Antibody Fv variants against a cyanobacterial metal-binding protein

The target is a metal-binding protein from Cyanophyceae: MSQHMLFICTSCAFAIGQREYRGQRGGYHLWQSLLQCQQLGQLPPTVRVQPVECLSACNRFCAMVRDRPSAIAIASPAKTTLMFGDLPALDSATAIVQLATQYVTSRDGVIPRRDRPALLQKGILARIPPVLPPQS

The starting Fv (each chain numbered sequentially, with H: for heavy, L: for light and no prefix for target residues): VH: QVQLVQSGAEVKKPGSSVKVSCKASGGSFSTSTYHWVRQAPGQGLEYLGYILVVTGNTNYNEKFKGRVTITADKSTSTAYMELSSLRSEDTAVYYCARLYLHRLSFHLDYWGQGTMVTVSS VL: DVVMTQSPLSLPVTLGQPASISCRSSQSLLFGNGDNQLYWFQQRPGQSPRRLIYKASTRSSGVPDRFSGSGSGTDFTLKISRVEAEDVGVYYCMQFLKLLLTFGQGTKLEIK

The predicted pose of the binder on its target:
Amino acid sequence: MSQHMLFICTSCAFAIGQREYRGQRGGYHLWQSLLQCQQLGQLPPTVRVQPVECLSACNRFCAMVRDRPSAIAIASPAKTTLMFGDLPALDSATAIVQLATQYVTSRDGVIPRRDRPALLQKGILARIPPVLPPQS
Amino acid sequence: QVQLVQSGAEVKKPGSSVKVSCKASGGSFSTSTYHWVRQAPGQGLEYLGYILVVTGNTNYNEKFKGRVTITADKSTSTAYMELSSLRSEDTAVYYCARLYLHRLSFHLDYWGQGTMVTVSS
Amino acid sequence: DVVMTQSPLSLPVTLGQPASISCRSSQSLLFGNGDNQLYWFQQRPGQSPRRLIYKASTRSSGVPDRFSGSGSGTDFTLKISRVEAEDVGVYYCMQFLKLLLTFGQGTKLEIK
């Protein structure tokens, strides 16, 4: 099975108008929640949680991205990469775990909107073609 | 409201197997993990293992060395724990429990009513 | 495995008096987010366990404020400021740091 990567932007704000909660940015909290999910068997074992400084959903400056709620990307070499933004730091981990599970079991990384968790049915930022050609 | 309803009490002979069911209602079954814990008479709680329903992934307490099997049936929203090669020390109440994440905290708030399994020699 | 050790195992208390239960873990339960992954459960006679305290010190909804949790790292305490008759039962600490989930031996609280 190919490695699946779940990237978490750690520089994102906790909420609109609030950059930090308890001394840490929103993306940090979401990342820590996903690590807990991993340690407690809530994620498929083939998913690696990887923090990144910025996923850059803004065409202008990274400073502008830091004022928006969390963003993630989920990727595998032969699957479409899905990118989501504006994720609440406290409430998104469960939905992301559900999506990661759907992604791992998908053939190509395409998950119909109605099948995604409610929090992730809107607000997809990007679908990026696979790095490797699909296997036949 | 999440509710977990377990199968009824069982009396078993040594060497046989028991399969306890745990039917979930309310909340999302397929996206949850279900954990099994037992309690021998007058004793404390002992963890058996869990299943991640959507993938079927399991992890078991090594103490039971291949005697425990945890499964789930998504179509009936039911988790199962099977314990084989029963011994008298397996006499216990068996609980299922649901683990979920809410905000920044994990919760093991939803427990079944327990299933008494008696292994008589 | 994370070993959880409770003391005392039996705790007879006069109504209205305080009670204190200690729990020690074999390794630190402090997680990278600053929270201790230590939970307290109550099991009343004939009932399933019920969560009282999570993250070492946060009371669950509906739990009276006479219950409090404290501690960090490896040493934790559950206190009941004034024991009431309904508090009879067995109290367990449990770690949520990693699988397998592990419990203390339990402390049986009884009214004298």

All structures and binding effects here are computed rather than measured, so they may be mistaken.

1. Changing L: glutamine 37 to leucine, in CDR-L1, leaves predicted affinity about level. L:Gln37 hydrogen-bonds to Gln36 on a target helix, whereas leucine has no polar side-chain group and only grazes that residue. The bond therefore seems to contribute little, perhaps because water can satisfy both amides. The starting design remains the running best.

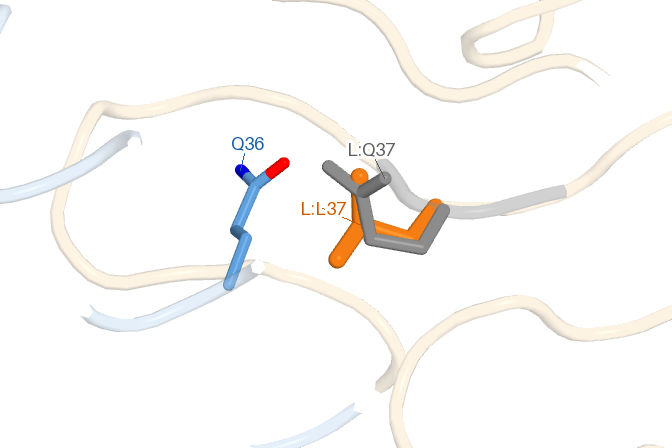
L: glutamine 37 to leucine beside Gln36, with the old side chain gray, the new one orange and target residues blue. Throughout, dashed lines are the polar contacts of just the one model drawn; the discussion ignores those that don't recur across predictions.

2. Combining H: threonine 33 to glutamine with H: phenylalanine 106 to leucine gives a large predicted loss. In the running best, H:Thr33 in CDR-H1 hydrogen-bonds to and rests against Gln42, while H:Phe106 in CDR-H3 covers Gln36, Cys37, Leu40 and Gln42. The new design cannot be placed reliably on the target, and this pairing alone cannot show which replacement is responsible.

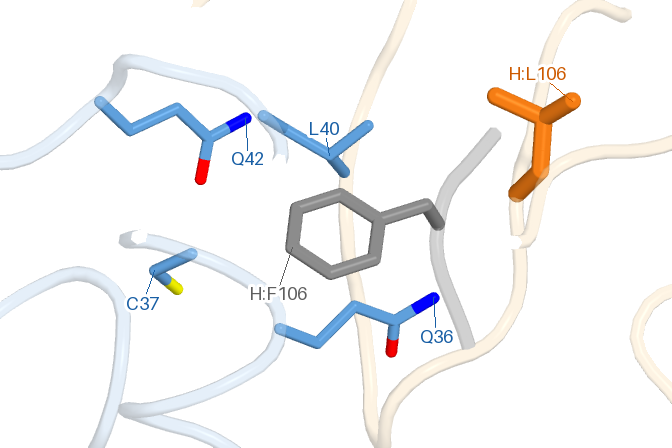
H: phenylalanine 106 to leucine among Gln36, Cys37, Leu40 and Gln42.

3. With H: leucine 52 to glutamine, in CDR-H2, the prediction hardly moves. Leucine only skims the target loop from Gly41 to Pro44. The new amide hydrogen-bonds to the Gln42 backbone, and H:Leu104 picks up Tyr21 and His29, but H:Thr33, H:Tyr50 and H:Thr55 give up contacts with that loop. These shifts may cancel, and leucine stays.

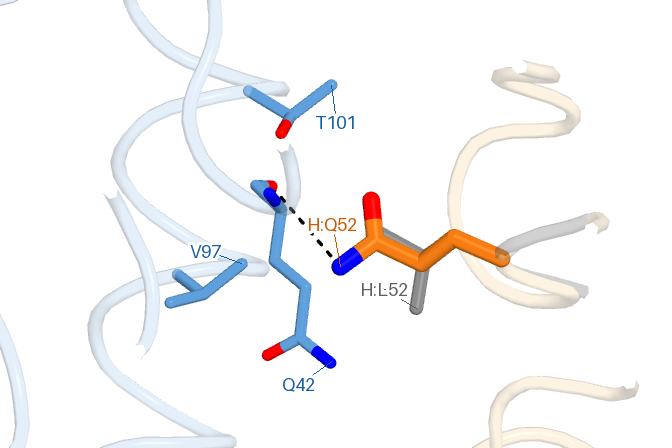
H: leucine 52 to glutamine near Gln42, Val97 and Thr101, with the old binder overlaid on the new pose.

4. The design carrying L: glycine 32 to valine comes out behind in the prediction and is set aside. The backbone of L:Gly32, in CDR-L1, hydrogen-bonds to Tyr28. Glycine allows close approaches and backbone angles that valine resists, so crowding or loop strain is plausible, but there is no dependable model of the variant to confirm either.

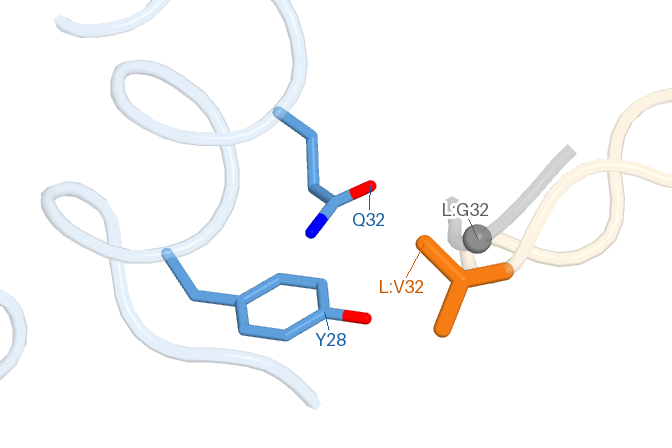
L: glycine 32 to valine near Tyr28 and Gln32, with the variant overlaid on the earlier pose.

5. Together, H: phenylalanine 106 to tyrosine and L: phenylalanine 31 to threonine score far below the running best. Both original rings lie against helical target residues, with L:Phe31 spanning Gln32, Leu35 and Gln36. Tyrosine may put a hydroxyl into nonpolar surroundings near Cys37 and Leu40, and threonine offers much less packing surface. Either could be costly, but the bound arrangement is too uncertain to say.

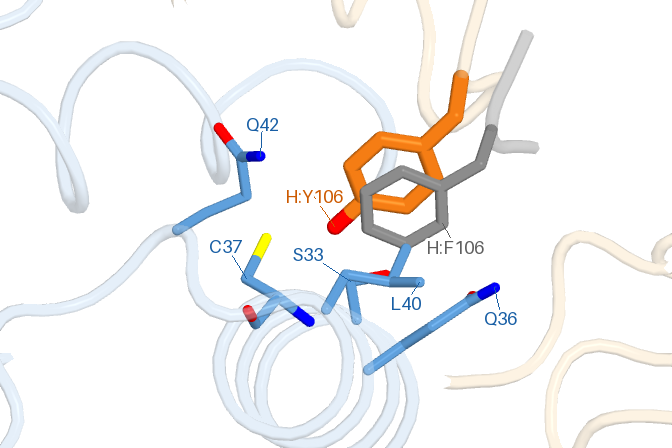
H: phenylalanine 106 to tyrosine among Ser33, Gln36, Cys37, Leu40 and Gln42.

6. With L: phenylalanine 96 to leucine and L: leucine 99 to valine, both in CDR-L3, predicted affinity rises. L:Leu96 packs against Leu40, which the phenylalanine only brushed. L:Val99 keeps its predecessor's Leu40 contact and adds a hydrogen bond between its backbone and that of Gln39. Elsewhere, H:Leu99 reaches Leu40 and H:Leu104 reaches Phe14. Smaller aliphatic side chains may let the loop settle closer, though neither replacement can claim the gain alone. Both enter the running best.

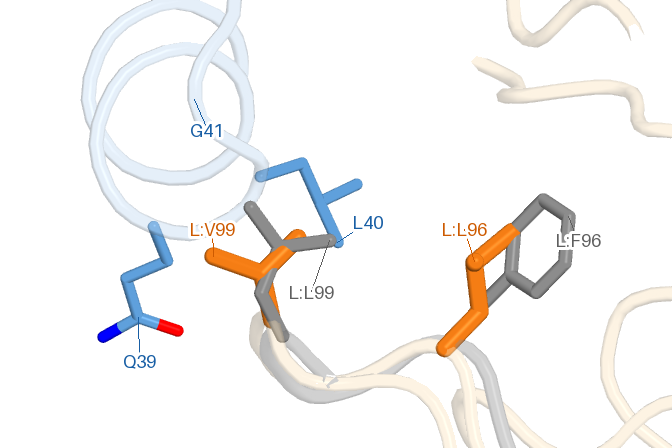
L: phenylalanine 96 to leucine and L: leucine 99 to valine beside Gln39, Leu40 and Gly41.

7. Lengthening L: asparagine 33 to glutamine, in CDR-L1, makes no clear predicted difference. The residue trades packing and a backbone hydrogen bond with Gln32 for packing against Gln24 and Tyr28. Meanwhile H:Tyr50 gains hydrogen bonds to the Leu40 and Gly41 backbone, and H:Thr33 lets go of Gln42. This looks like an even exchange, and it is not carried forward.

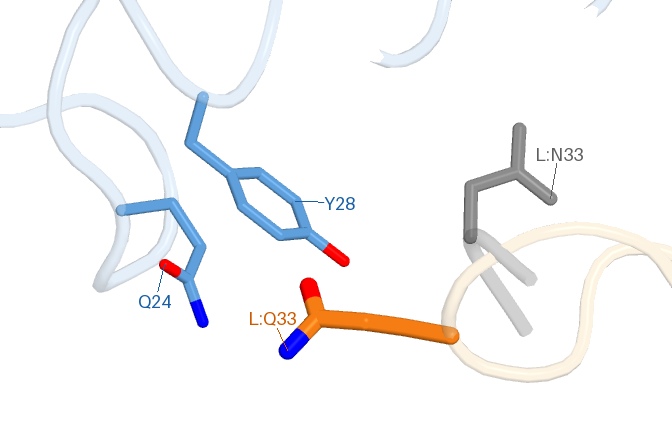
L: asparagine 33 to glutamine near Gln24 and Tyr28, with the old binder overlaid on the new pose.

8. The replacement of H: tyrosine 50 to tryptophan, in CDR-H2, scores about level with the running best. The larger ring retains Gly41 and extends to Gln42, but H:Thr33 loses its hydrogen bond and packing there, and H:Val54 takes over Gln98 from H:Thr31. The extra bulk appears mainly to redistribute contacts, so tyrosine stays.

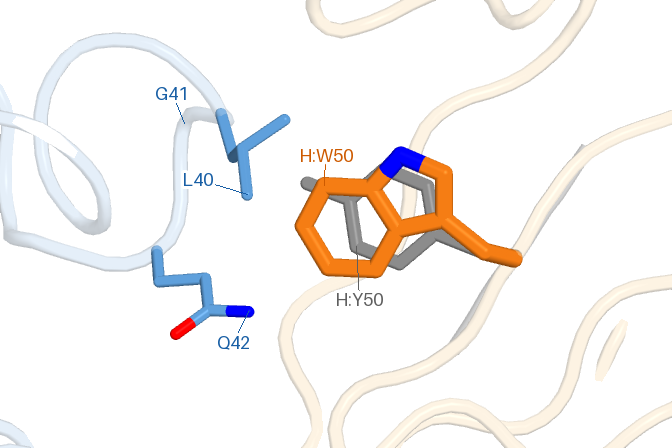
H: tyrosine 50 to tryptophan near Leu40, Gly41 and Gln42, with the old binder overlaid on the new pose.

9. When H: leucine 99 to asparagine is paired with L: leucine 96 to valine, predicted affinity falls sharply. These leucines meet Leu40 from CDR-H3 and CDR-L3. Making one polar and shortening the other probably weakens that hydrophobic cluster, although no trustworthy complex emerges and the effects cannot be separated. Both leucines are retained.

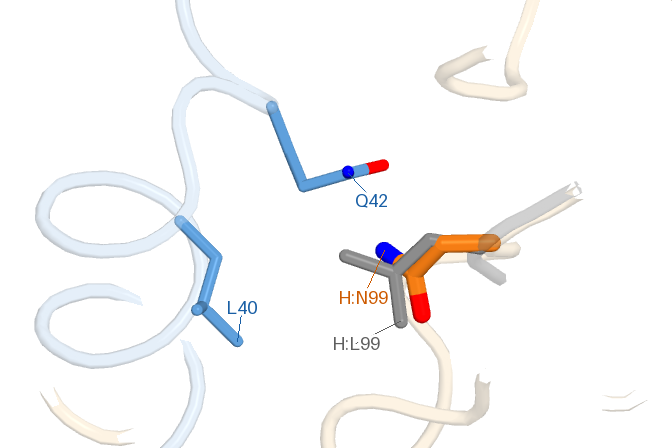
H: leucine 99 to asparagine near Leu40 and Gln42, with the variant overlaid on the earlier pose.

10. Changing H: threonine 33 to aspartate while returning L: valine 99 to leucine brings a predicted loss. H:Asp33 still hydrogen-bonds to Gln42 but no longer packs against it. L:Leu99 touches Leu40 without the backbone bond to Gln39, and H:Leu99 comes away from Leu40. Placing a charge beside a neutral amide, undoing part of design 6, or both could explain the result. Neither replacement is kept.

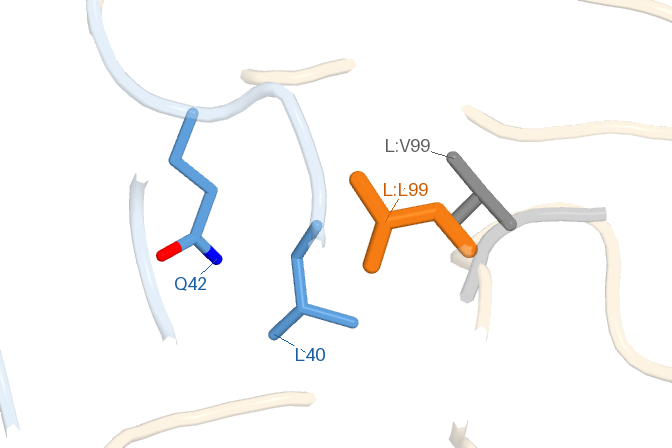
L: valine 99 to leucine near Leu40 and Gln42, with the old binder overlaid on the new pose.

11. On its own, H: phenylalanine 106 to leucine comes out ahead in the prediction and becomes the running best. Leucine reaches the same Gln36, Cys37, Leu40 and Gln42, so this patch does not appear to need a ring. H:Thr33 and H:Leu99 gain backbone hydrogen bonds to Gln42, and H:Leu99 shifts its packing there from Leu40. Less bulk may let these neighbors engage more closely. This also points to H:Gln33 as the likelier problem in design 2, although the light chain has since changed.

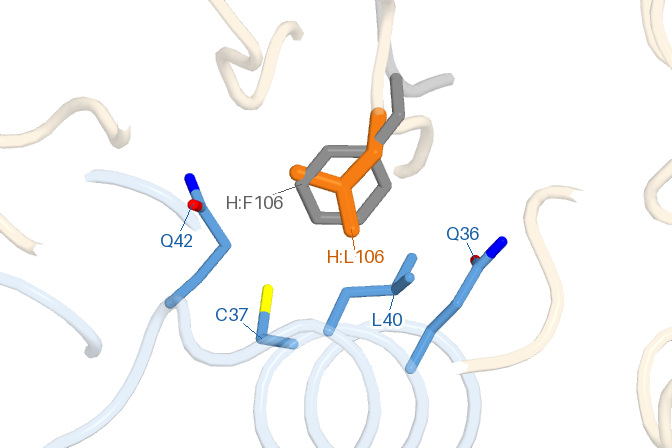
H: phenylalanine 106 to leucine against Gln36, Cys37, Leu40 and Gln42.

12. Shortening H: leucine 52 to valine produces a large predicted loss. In the running best, H:Leu52 now rests against Gln42 and Pro44. Valine branches right beside the backbone, which might crowd the target loop or distort CDR-H2. That remains a guess, since the variant's position on the target is unresolved, and the replacement is dropped.

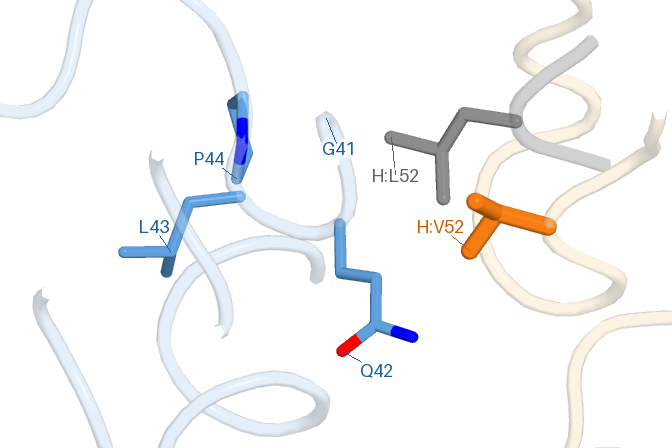
H: leucine 52 to valine beside Gly41, Gln42, Leu43 and Pro44.

13. Shortening H: leucine 52 to alanine produces a predicted gain and a new running best. H:Ala52 sits against Gly41 and Gln42, and the surrounding contacts reorganize. H:Ser30 hydrogen-bonds to Gln98, while H:Thr31 adds a backbone bond to Gln42 and packs against Thr94. In exchange, H:Thr33 loses its hydrogen bonds to Gln42 and H:Tyr50 its packing against Gly41. A lone methyl group plausibly permits a closer fit. With leucine and glutamine also tolerated, valine's trouble looks like a matter of shape more than size.

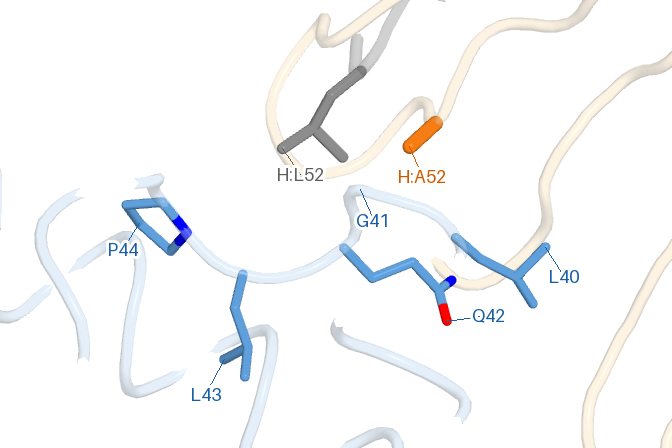
H: leucine 52 to alanine beside the target stretch from Leu40 to Pro44.

14. The design with H: threonine 33 to serine scores below the running best. Serine lacks threonine's methyl group and swaps packing against Gln42 for a hydrogen bond. Despite some new contacts elsewhere, H:Thr31 loses its backbone bond to Gln42 and H:Tyr50 loses its hold on Leu40. Packing at this position seems worth more than the added bond, and threonine stays.

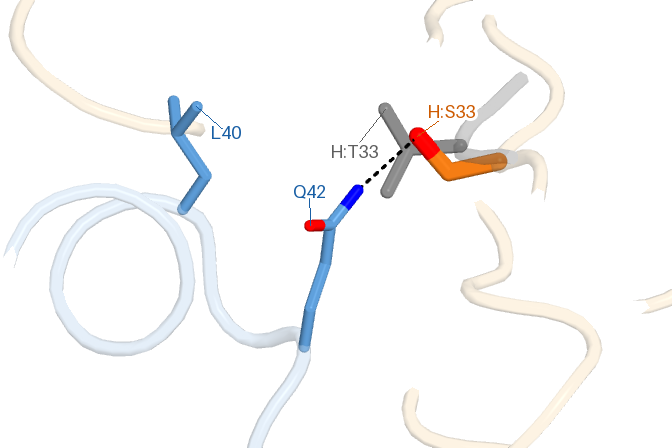
H: threonine 33 to serine near Leu40 and Gln42.

15. After H: leucine 101 to isoleucine, in CDR-H3, predicted affinity falls. Leucine makes only glancing contact with Ser33, Gln36, Cys37, Ala93 and Thr94, whereas isoleucine packs against Cys37. However, H:Ser30 loses Gln98, H:Leu104 loses Phe14 and H:Leu106 loses Leu40. Moving the branch toward the backbone may buy a local contact at the expense of the wider fit, so leucine is retained.

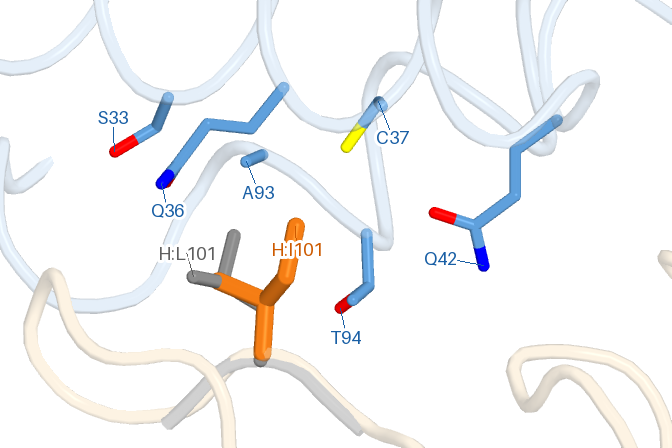
H: leucine 101 to isoleucine among Ser33, Gln36, Cys37, Gln42, Ala93 and Thr94.

16. Trimming H: threonine 55 to serine, in CDR-H2, puts the design far behind in the prediction. H:Thr55 hydrogen-bonds to the Gly41 backbone and lies against Gln42, Leu43 and Pro44. Serine keeps the hydroxyl yet scarcely reaches the target, and H:Ser30 and H:Thr31 lose hydrogen bonds too. The methyl group probably both packs and helps orient the hydroxyl. The running best is unchanged.

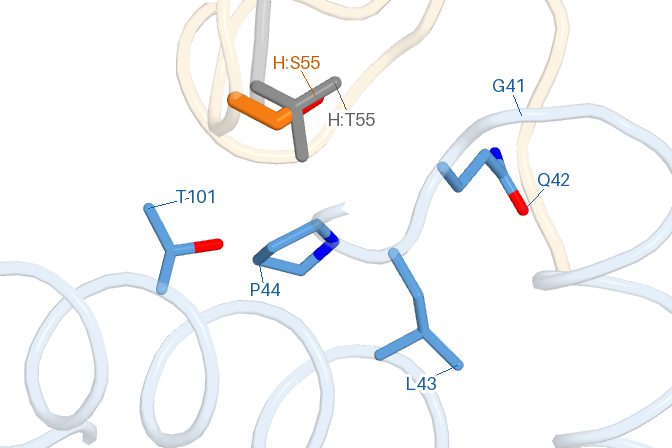
H: threonine 55 to serine near Gly41, Gln42, Leu43, Pro44 and Thr101.

17. Pairing H: arginine 103 to isoleucine with L: leucine 97 to proline gives a large predicted loss, and neither is kept. H:Arg103 in CDR-H3 rests against Leu90, while L:Leu97 in CDR-L3 only grazes Gln39. Isoleucine removes a long, positive side chain near Asp91, and proline restricts the backbone beside L:Leu96. Either might matter, but without a reliable structure the contacts cannot settle it.

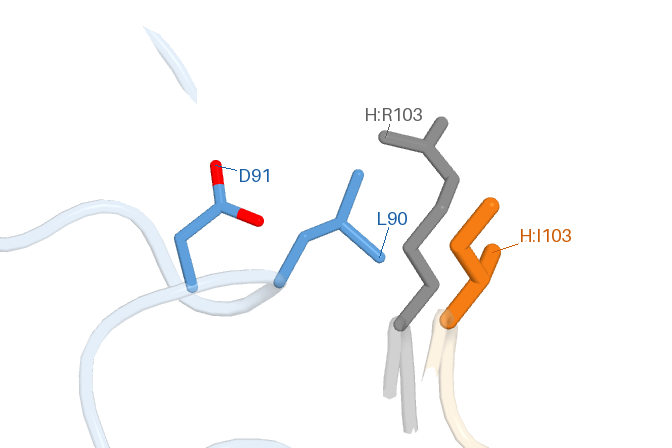
H: arginine 103 to isoleucine near Leu90 and Asp91, with the variant overlaid on the earlier pose.

The best overall is design 13: VH: QVQLVQSGAEVKKPGSSVKVSCKASGGSFSTSTYHWVRQAPGQGLEYLGYIAVVTGNTNYNEKFKGRVTITADKSTSTAYMELSSLRSEDTAVYYCARLYLHRLSLHLDYWGQGTMVTVSS VL: DVVMTQSPLSLPVTLGQPASISCRSSQSLLFGNGDNQLYWFQQRPGQSPRRLIYKASTRSSGVPDRFSGSGSGTDFTLKISRVEAEDVGVYYCMQLLKVLLTFGQGTKLEIK

It carries H: leucine 52 to alanine, H: phenylalanine 106 to leucine, L: phenylalanine 96 to leucine and L: leucine 99 to valine. It comes out far ahead of the start in the prediction, with moderate confidence in its modelled interface.

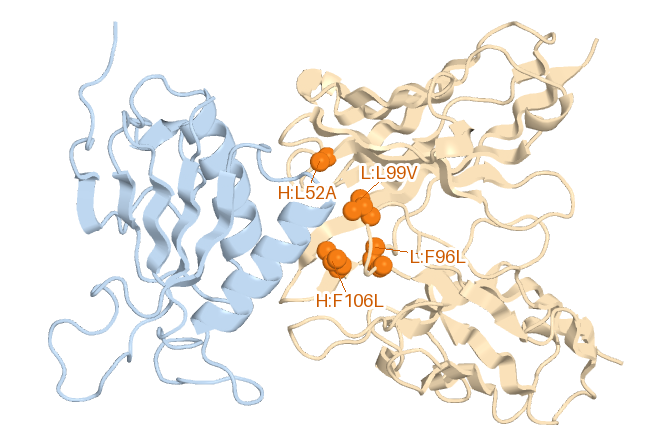
The whole final complex, with the target pale blue, the binder pale orange and side chains that differ from the start as orange spheres.

The predictions favor a close fit around the target stretch from Leu40 to Pro44, especially Gln42. That means a very small side chain at H:52, threonines at H:33 and H:55 for packing, and polar groups on H:Tyr50, H:Thr55 and H:Asn57 to meet the target backbone. Around Gln36, Gln39 and Leu40, they favor moderately sized aliphatic residues: H:Leu106, H:Leu99, and L:Leu96 together with L:Val99.

Farther out, the model has hydrophobic H:Leu104 against Phe14, Tyr21, His29 and Leu90, aromatic L:Phe31 over Gln32 and Gln36, H:Arg103 against Leu90, H:Ser30 and H:Thr31 at Gln98, and L:Asp35 in a salt bridge with Arg22. None of these is varied alone, so their individual worth is less certain.

The predictions disfavor side chains that branch beside the backbone at H:52, H:101 and L:32, where alanine, leucine and glycine do better, and they disfavor trimming H:Thr33 or H:Thr55 to serine. More broadly, they favor keeping the loops seated together over adding a local contact that costs others.